# Nanobody variants against a DUF3828 domain-containing protein

The target is a DUF3828 domain-containing protein from Gammaproteobacteria.

Target sequence: MKHLIITILLFASVVAKADDSKEIDLLAKPILELFKKGDISNVGSKALANSSISDYISKADLVQTDSQFYGYLNVLGEFYSVELIHQQGIEGTFITRWYVLKYKRQPALISLEFYKAKDKWEVHSINLKLELDDYFEERSKIEIGKLGIKES

Starting nanobody: DVQLVESGGGLVQPGGSLRLSCAASGFTFSGYLMGWFRQAPGKEREFIGTIDVRNGYTWYAVSEKGRFTISRDNSKNTLYLQMNSLRPEDTAVYYCARQKYISQSSGVRYWGQGTLVTVSS

In silico complex, binder last:
């Protein structure tokens, strides 16, 4: 009985992880499509529209976020691609995915955070990191060549 | 250490103009997003606009279109807010800020102490 319980728990953990990845992919896809389509005026509001965290975020902060996403990205030139570069977190609870947006003039590094409070994943945040050097200090040997980040 | 010091506030008549300054120290000024914000008595902090100090590009809150201009002088490590056609509703404490993120939680990491602007007859 003790060994059977341990075996069942390990198997259930693997299955839940696979289901989590599919659910998170479904949440991420419509957000990534905003960048691909150049529909970036309301990225923060659209990313969080159906999430429980939206009740906790002030309208003023969403207006600022939407304005700044647009203003920052709009001057980077032609959009080329968006690519998942890293994922980590607390299995079954909280996952952060980092994406590089490739633009003509420079890359942009964004993250999506996902939270599963009970039985459903939701988008918890969308962020754009302004200080790429901090990212590189944490991941320096692995990511520079693959991210396509322009050295300034 | 990062420091942001606003100056140039004061009493001004409706229809007047005022230029605020933000002296920055303790970091490389180029390569960051800087912003101007304000908070009127009894109201939430309001976003005015952002500048990318590397290239001088600016973005403004829709509600402030055309009256306020953000600029910078990298040689002096100073950010400016030019305010024109001032109204009593512009009475507030004005803050400059440095951002590390664009995030639904503001993303501001460093605030100045603020400078008071009073628009009154």
């Amino acid at each position: 009985m003790k060994h059977l319980i341990i075996t069942i728990l390990l198997f259930a953990s693997v299955v839940a992880k696979a289901d989590d990845s599919k659910e998170i992919d479904l949440l991420a896809k419509p957000i990534l499509e905003l960048f691909k389509k150049g529909d970036i005026s309301n990225v923060g509001s659209k990313a969080l529209a159906n999430s429980s965290i939206s009740d906790y975020i002030s309208k003023a902060d969403l207006v600022q976020t939407d304005s700044q996403f647009y203003g920052y990205l709009n001057v980077l030139g032609e959009f080329y691609s968006v690519e998942l570069i890293h994922q980590q977190g607390i299995e079954g609870t909280f996952i952060t995915r980092w994406y590089v947006l490739k633009y003509k003039r420079q890359p942009a590094l964004i993250s999506l955070e996902f939270y599963k409070a009970k039985d459903k994943w939701e988008v918890h945040s969308i962020n754009l990191k302004l200080e790429l050097d901090d990212y590189f200090e944490e991941r320096s040997k692995i990511e520079i060549g693959k991210l396509g980040i322009k050295e300034s | 250490d990062v420091q942001l010091v606003e100056s140039g506030g004061g009493l001004v008549q409706p229809g007047g103009s005022l230029r605020l300054s933000c002296a920055a120290s303790g970091f490389t000024f180029s390569g960051y997003l800087m912003g101007w914000f304000r908070q009127a008595p009894g109201k939430e902090r309001e976003f005015i606009g952002t500048i990318d100090v590397r290239n001088g590009y600016t973005w403004y809150a829709v509600s402030e279109k055309g009256r306020f201009t953000i600029s910078r002088d990298n040689s002096k490590n100073t950010l400016y807010l030019q305010m024109n056609s001032l109204r009593p509703e512009d009475t507030a404490v004005y803050y400059c800020a440095r951002q590390k993120y664009i995030s639904q939680s503001s993303g501001v990491r460093y605030w100045g102490q603020g400078t008071l602007v009073t628009v009154s007859s």

All structures and binding outcomes here are computed, not measured.

## The loops facing target Tyr72 and Leu130

Q: The first trial changes the binder's tyrosine 32 to tryptophan, leucine 33 to isoleucine and isoleucine 102 to methionine. The originals touch, respectively, target Glu131, Tyr72 and Leu130, and a patch including Phe69 and Leu128. Is binding left intact?

A: No, predicted binding is impaired. No reliable pose emerges to explain why, and the start remains the parent, the best design so far.

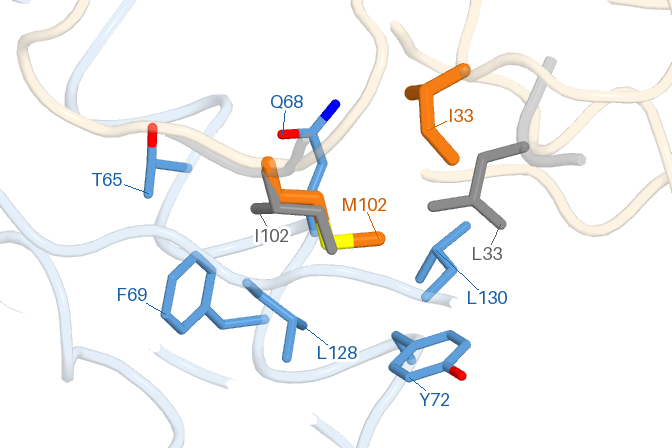
Isoleucine 102 to methionine and leucine 33 to isoleucine (old gray, new orange) near target Tyr72 and Leu130 (blue). Here and below, any dashes link polar atoms that lie close in one sampled model; the text counts only contacts that most of the models share.

Q: What do leucine 33 to aspartate and arginine 98 to lysine do to affinity? The leucine rests on target Tyr72 and Leu130; the arginine pairs with target Glu131.

A: They reduce predicted affinity. The pose is uncertain, but a charge may suit that hydrophobic surface poorly.

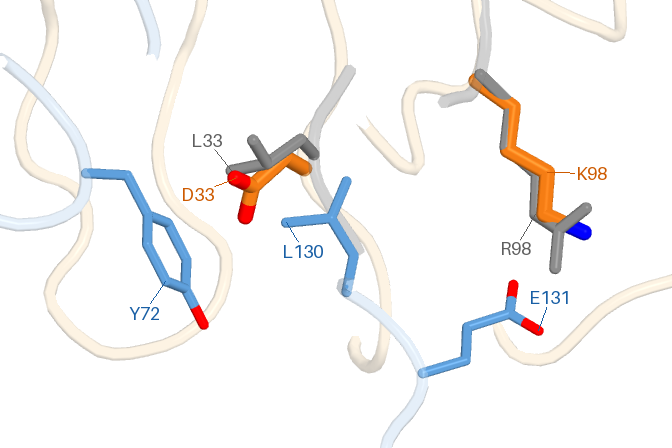
Leucine 33 to aspartate and arginine 98 to lysine, overlaid on the parent's pose, near target Leu130 and Glu131.

Q: Suppose we change aspartate 52 to tyrosine, tyrosine 101 to aspartate and glycine 107 to isoleucine. The first original grazes target Tyr72, the second lies against target Lys129, and the third has no steady partner. An upgrade?

A: Yes, a predicted upgrade, and the new parent. Binder Tyr52 meets target Tyr72, Leu130 and Glu131; binder Asp101 forms a salt bridge with target Lys129; binder Ile107 touches target Asp61. Added packing and matched charges may both help.

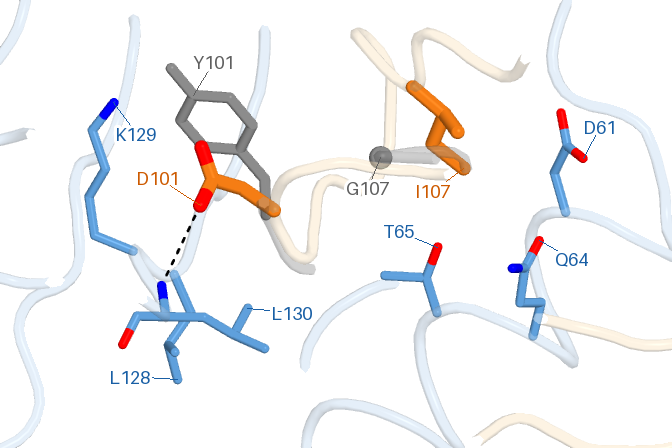
Tyrosine 101 to aspartate and glycine 107 to isoleucine near target Asp61 and Lys129.

## CDR3 between the target's helices and strand

Q: Binder Tyr52 contacts target Tyr72, Leu130 and Glu131, while binder Ile102 and Gln104 pair backbones with target Leu128 and Ile126. Do tyrosine 52 to asparagine, isoleucine 102 to phenylalanine and glutamine 104 to isoleucine leave binding intact?

A: Yes, essentially untouched in the prediction, so the parent stays. The asparagine loses contact and both backbone bonds go, but the new isoleucine's packing against target Leu48, Ile57 and Leu62 may compensate.

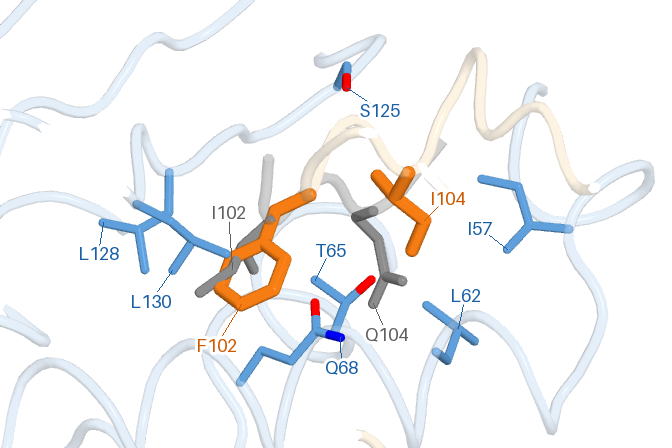
Glutamine 104 to isoleucine and isoleucine 102 to phenylalanine near target Ile57 and Leu128.

Q: What happens to affinity when isoleucine 102 to phenylalanine and glutamine 104 to isoleucine come instead with aspartate 101 to phenylalanine, removing the charged partner of target Lys129?

A: It is predicted to fall. No dependable pose results, though the previous trial suggests that phenylalanine fits poorly at 101 in this combination.

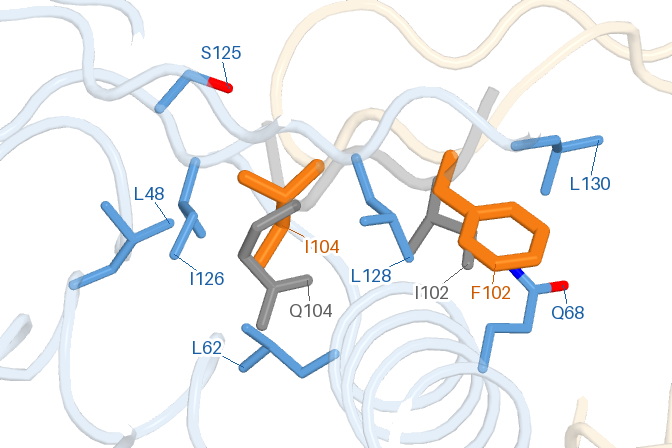
Glutamine 104 to isoleucine and isoleucine 102 to phenylalanine near target Leu48 and Leu130.

Q: Binder Leu33 and Ile102 both lean on target Leu130. Would leucine 33 to methionine with isoleucine 102 to phenylalanine be an upgrade?

A: No, a large predicted downgrade. Two bulkier neighbours may crowd one patch, but the pose is too uncertain to tell.

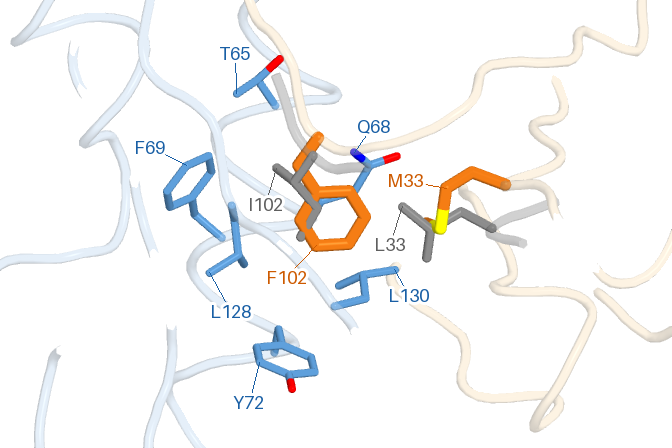
Isoleucine 102 to phenylalanine and leucine 33 to methionine near target Tyr72 and Leu130.

Q: Binder Gln99 hydrogen-bonds to target Gln64 and Gln68, and binder Ser103 to target Thr65 and Asn127. Does binding stay intact with glutamine 99 to threonine and serine 103 to tryptophan?

A: No, modelled binding suffers, and no clear pose forms. Threonine may be too short to reach, or tryptophan too large to fit.

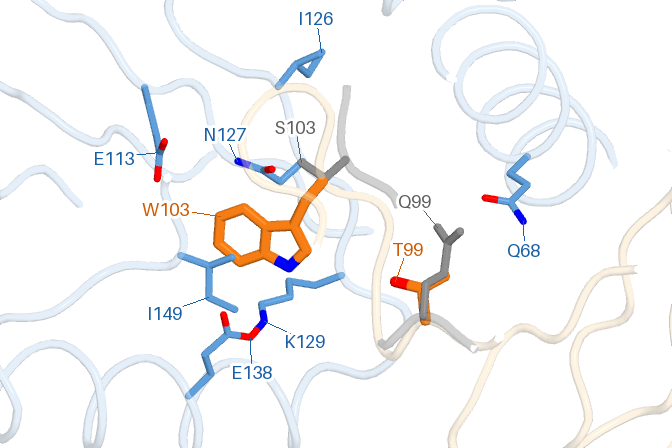
Serine 103 to tryptophan and glutamine 99 to threonine near target Gln68 and Asn127.

Q: Binder Lys100 pairs with target Asp134, and binder Gln104 sits among target Gly44, Leu48, Leu62 and Thr65. What do lysine 100 to asparagine and glutamine 104 to asparagine do to affinity?

A: They lower computed affinity. The salt bridge disappears, and the shorter side chain at 104 misses target Leu62. Either loss could matter.

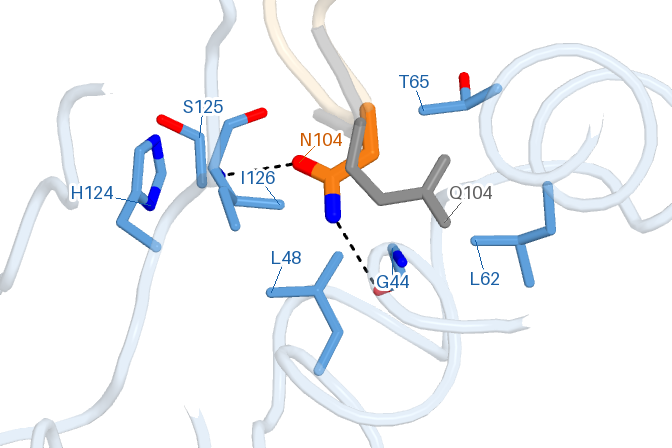
Glutamine 104 to asparagine near target Leu48, Leu62 and Thr65.

Q: Suppose that pocket receives glutamine 104 to isoleucine, alongside serine 106 to asparagine, where the serine only brushes target Glu113 and Ser125. Is that an upgrade?

A: Yes, a large predicted upgrade, and both changes carry forward. Binder Ile104 nestles against target Leu48, Ile57, Leu62 and Ile126, keeping the backbone bond, while binder Asn106 hydrogen-bonds to target Glu113. Both plausibly help, but this trial cannot separate them.

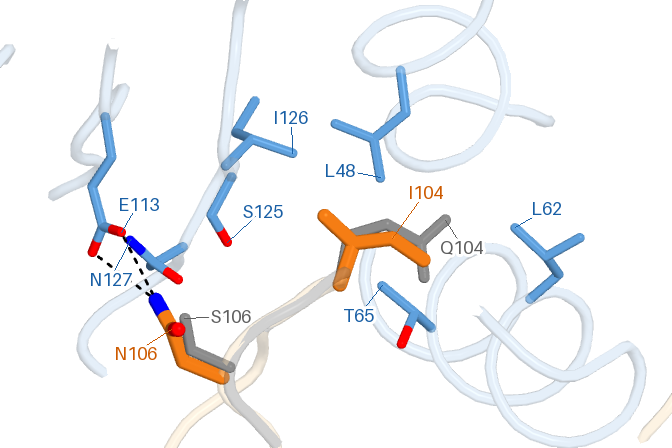
Glutamine 104 to isoleucine and serine 106 to asparagine near target Leu48 and Glu113.

Q: Do glutamine 99 to tyrosine and isoleucine 104 to proline leave binding intact? The glutamine bonds to target Gln64 and Gln68, and the isoleucine fills the pocket.

A: No, they impair predicted binding. Proline still occupies the pocket but, lacking an amide hydrogen, loses the backbone bond to target Ile126. Tyrosine drops the hydrogen bond to target Gln68. Both losses may count.

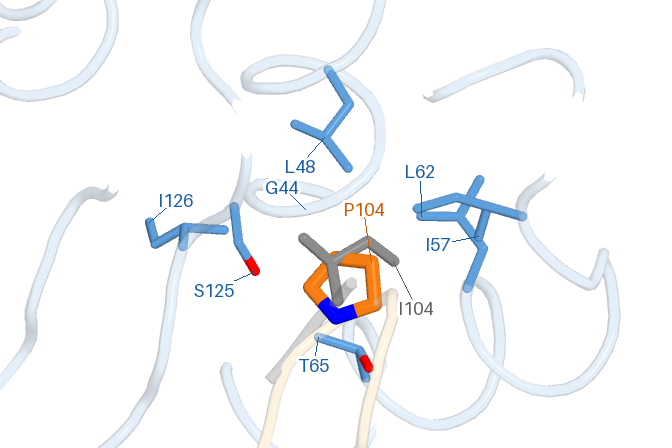
Isoleucine 104 to proline near target Leu48 and Ile126.

## CDR2 and CDR3 along the target's strand and loop

Q: How does affinity respond to arginine 54 to lysine, serine 103 to arginine and asparagine 106 to glycine? The old side chains bond, respectively, to target Glu131, Ser125 and Asn127, and Glu113.

A: Predicted affinity holds about level, and the parent stays. Lysine preserves the salt bridge, and binder Arg103 takes over target Glu113, perhaps an even trade.

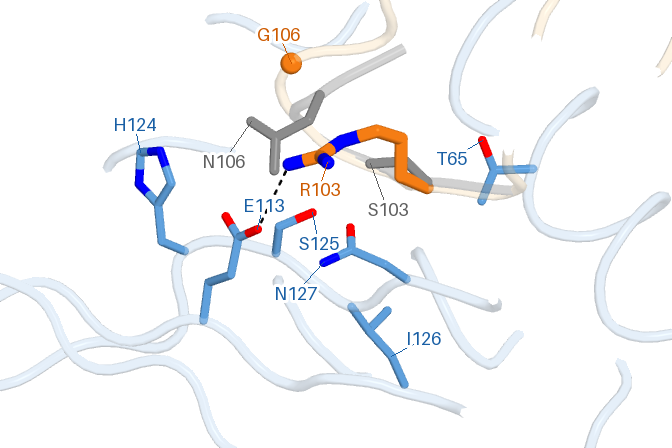
Serine 103 to arginine and asparagine 106 to glycine near target Glu113 and Asn127.

Q: Binder Arg54 pairs with target Glu131, and binder Ile102 lies against target Gln68, Phe69 and Leu128. Would arginine 54 to tyrosine with isoleucine 102 to glutamine be an upgrade?

A: No, a large computed downgrade. The binder shifts, the tyrosine finds no steady partner, and the glutamine holds only a backbone bond to target Leu130. Losing a hydrophobic anchor and a charge pair together probably unseats it.

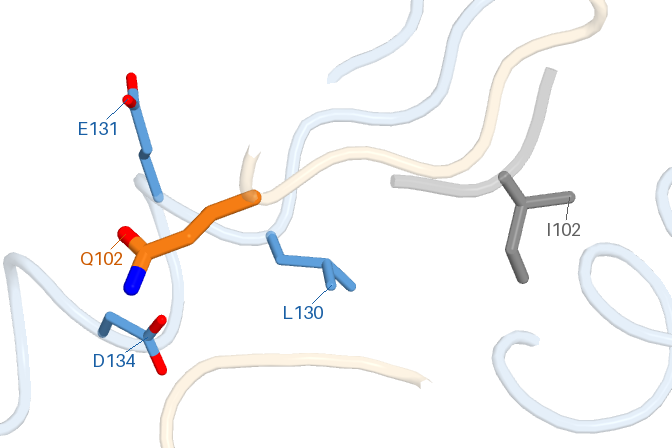
Isoleucine 102 to glutamine, with the parent overlaid on the new pose, near target Leu130 and Glu131.

Q: Binder Tyr57 touches target Val75, and binder Asp101 bonds to target Lys129 and Leu130. Is binding intact after tyrosine 57 to proline and aspartate 101 to tyrosine?

A: No, it is expected to weaken. Proline loses contact and the new tyrosine merely skims the target, so lost packing and the missing salt bridge are likely costs.

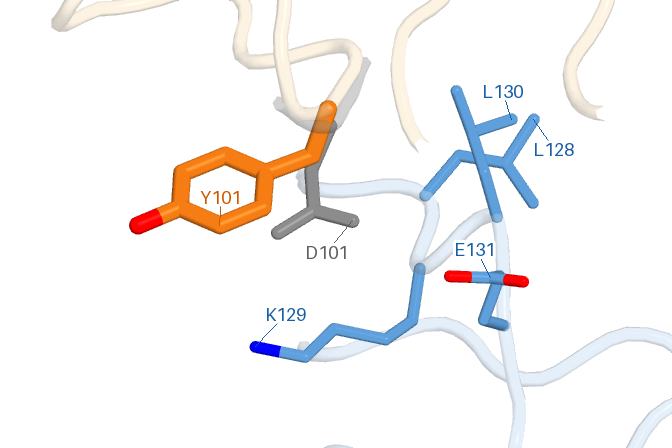
Aspartate 101 to tyrosine near target Lys129 and Leu130.

Q: What do aspartate 101 to glutamate, serine 105 to phenylalanine and isoleucine 107 to leucine do to affinity? The originals contact, in order, target Lys129 and Leu130, His124 and Ser125, and Asp61.

A: They reduce modelled affinity. Glutamate keeps the salt bridge but not the bond to target Leu130, phenylalanine trades hydrogen bonds for packing, and leucine leaves target Asp61. Exact shape seems to matter alongside charge.

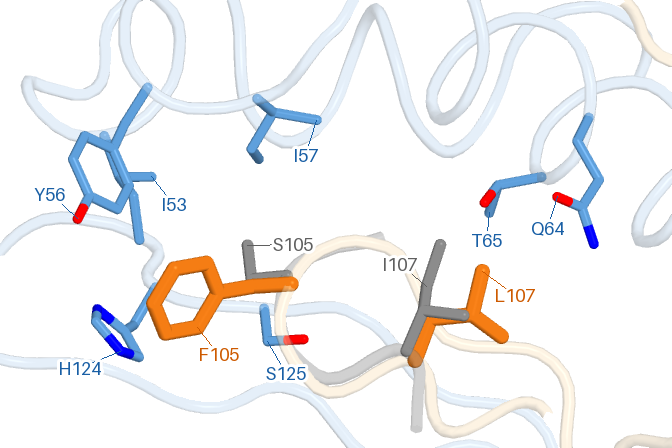
Serine 105 to phenylalanine and isoleucine 107 to leucine near target Ile53, Gln64 and His124.

## The target's Gln68 helix and the neighbouring pocket

Q: Binder Thr50 hydrogen-bonds to target Gln68, and binder Tyr52 to target Glu131. Suppose we change threonine 50 to leucine and tyrosine 52 to tryptophan. An upgrade?

A: No, a steep predicted downgrade. The replacements rest against target Gln68 and Leu130, but both hydrogen bonds vanish, suggesting that bulk cannot replace these hydroxyls.

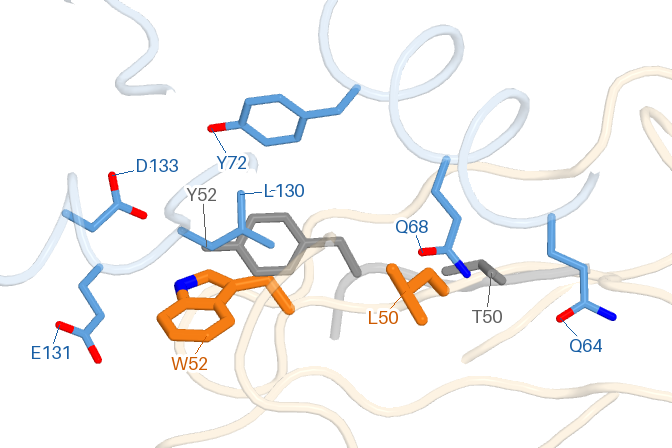
Tyrosine 52 to tryptophan and threonine 50 to leucine near target Gln68 and Glu131.

Q: Binder Ile104 fills the pocket by target Leu48, and binder Ser105 bonds to target His124 and Ser125. Do isoleucine 104 to glutamine and serine 105 to glycine leave binding intact?

A: Yes, and they improve predicted binding, giving a new parent. Glutamine keeps much of the packing and adds hydrogen bonds to target Asp61 and Thr65. Glycine makes little contact, but its flexibility may help the loop settle.

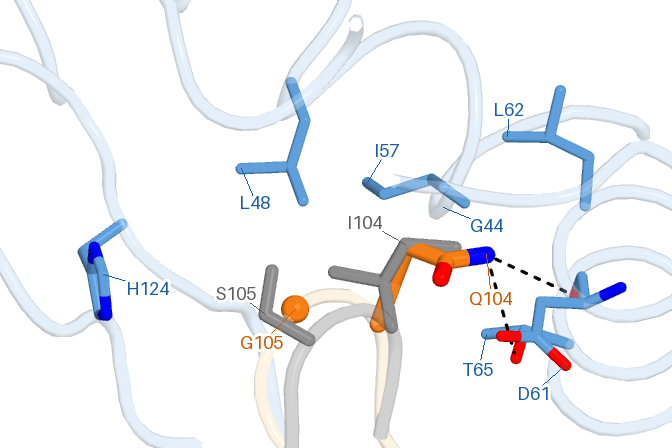
Isoleucine 104 to glutamine and serine 105 to glycine near target Leu48, Asp61 and Thr65.

Q: What happens to affinity with glycine 31 to glutamine, aspartate 101 to glutamate and glycine 105 to lysine? Both glycines only graze the target; the aspartate holds target Lys129 and Leu130.

A: Predicted affinity drops sharply. Lysine gains a salt bridge to target Glu113, but glutamate again misses the bond to target Leu130, and replacing glycines may strain the loops.

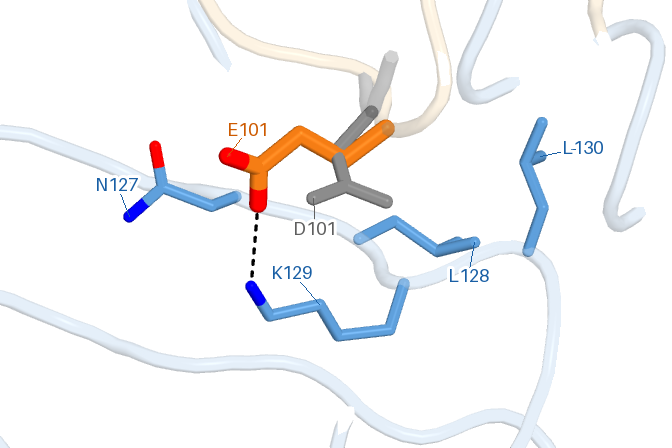
Aspartate 101 to glutamate near target Lys129 and Leu130.

Q: Binder Gly31 brushes target Glu131, and binder Thr50 bonds to target Gln68. Would glycine 31 to histidine with threonine 50 to tyrosine be an upgrade?

A: No, a large predicted downgrade. Both replacements gain packing, yet binder Gln99 and Gln104 lose hydrogen bonds to target Gln64 and Thr65. The extra bulk may displace these contacts.

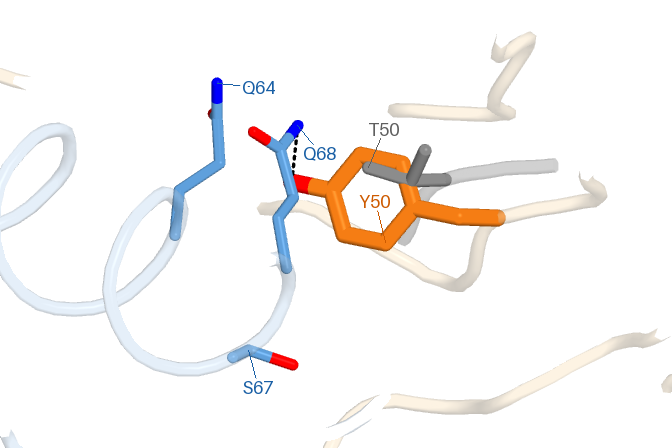
Threonine 50 to tyrosine near target Gln64 and Gln68.

## The whole interface

The best design overall is predicted to bind far better than the start. It carries aspartate 52 to tyrosine, tyrosine 101 to aspartate, serine 105 to glycine, serine 106 to asparagine and glycine 107 to isoleucine.

Final nanobody: DVQLVESGGGLVQPGGSLRLSCAASGFTFSGYLMGWFRQAPGKEREFIGTIYVRNGYTWYAVSEKGRFTISRDNSKNTLYLQMNSLRPEDTAVYYCARQKDISQGNIVRYWGQGTLVTVSS

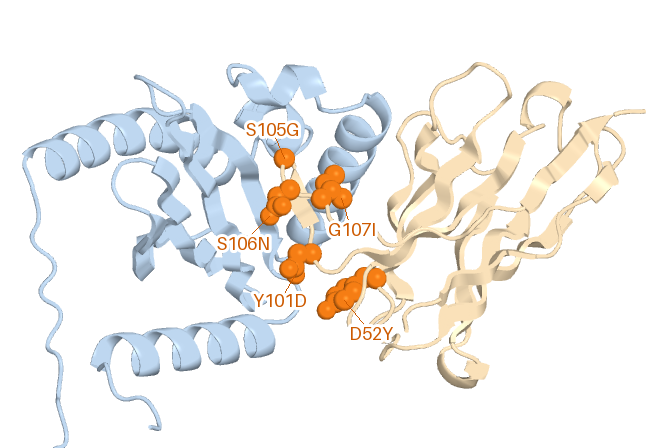
The final complex, target pale blue and binder pale orange, with side chains that differ from the start as orange spheres.

The predictions favor a CDR3 that pairs its backbone with target Ile126 and Leu128. On the binder, they favor isoleucine at 102 for the hydrophobic patch, and glutamine or isoleucine at 104 for the pocket, with glutamine beside Gly105 faring best. Charges should match: binder Asp101 with target Lys129, binder Lys100 with target Asp134, and a positive residue at binder position 54 with target Glu131. Binder Thr50, Tyr52, Gln99 and Ser103 supply hydrogen bonds, and binder Leu33 and Ile107 add packing.

Because changes come in groups, the cautions are inferences. The predictions disfavor binders with bulk at 31 or 50, charge at 33, glutamate or an aromatic at 101, a polar residue at 102, or proline at 104.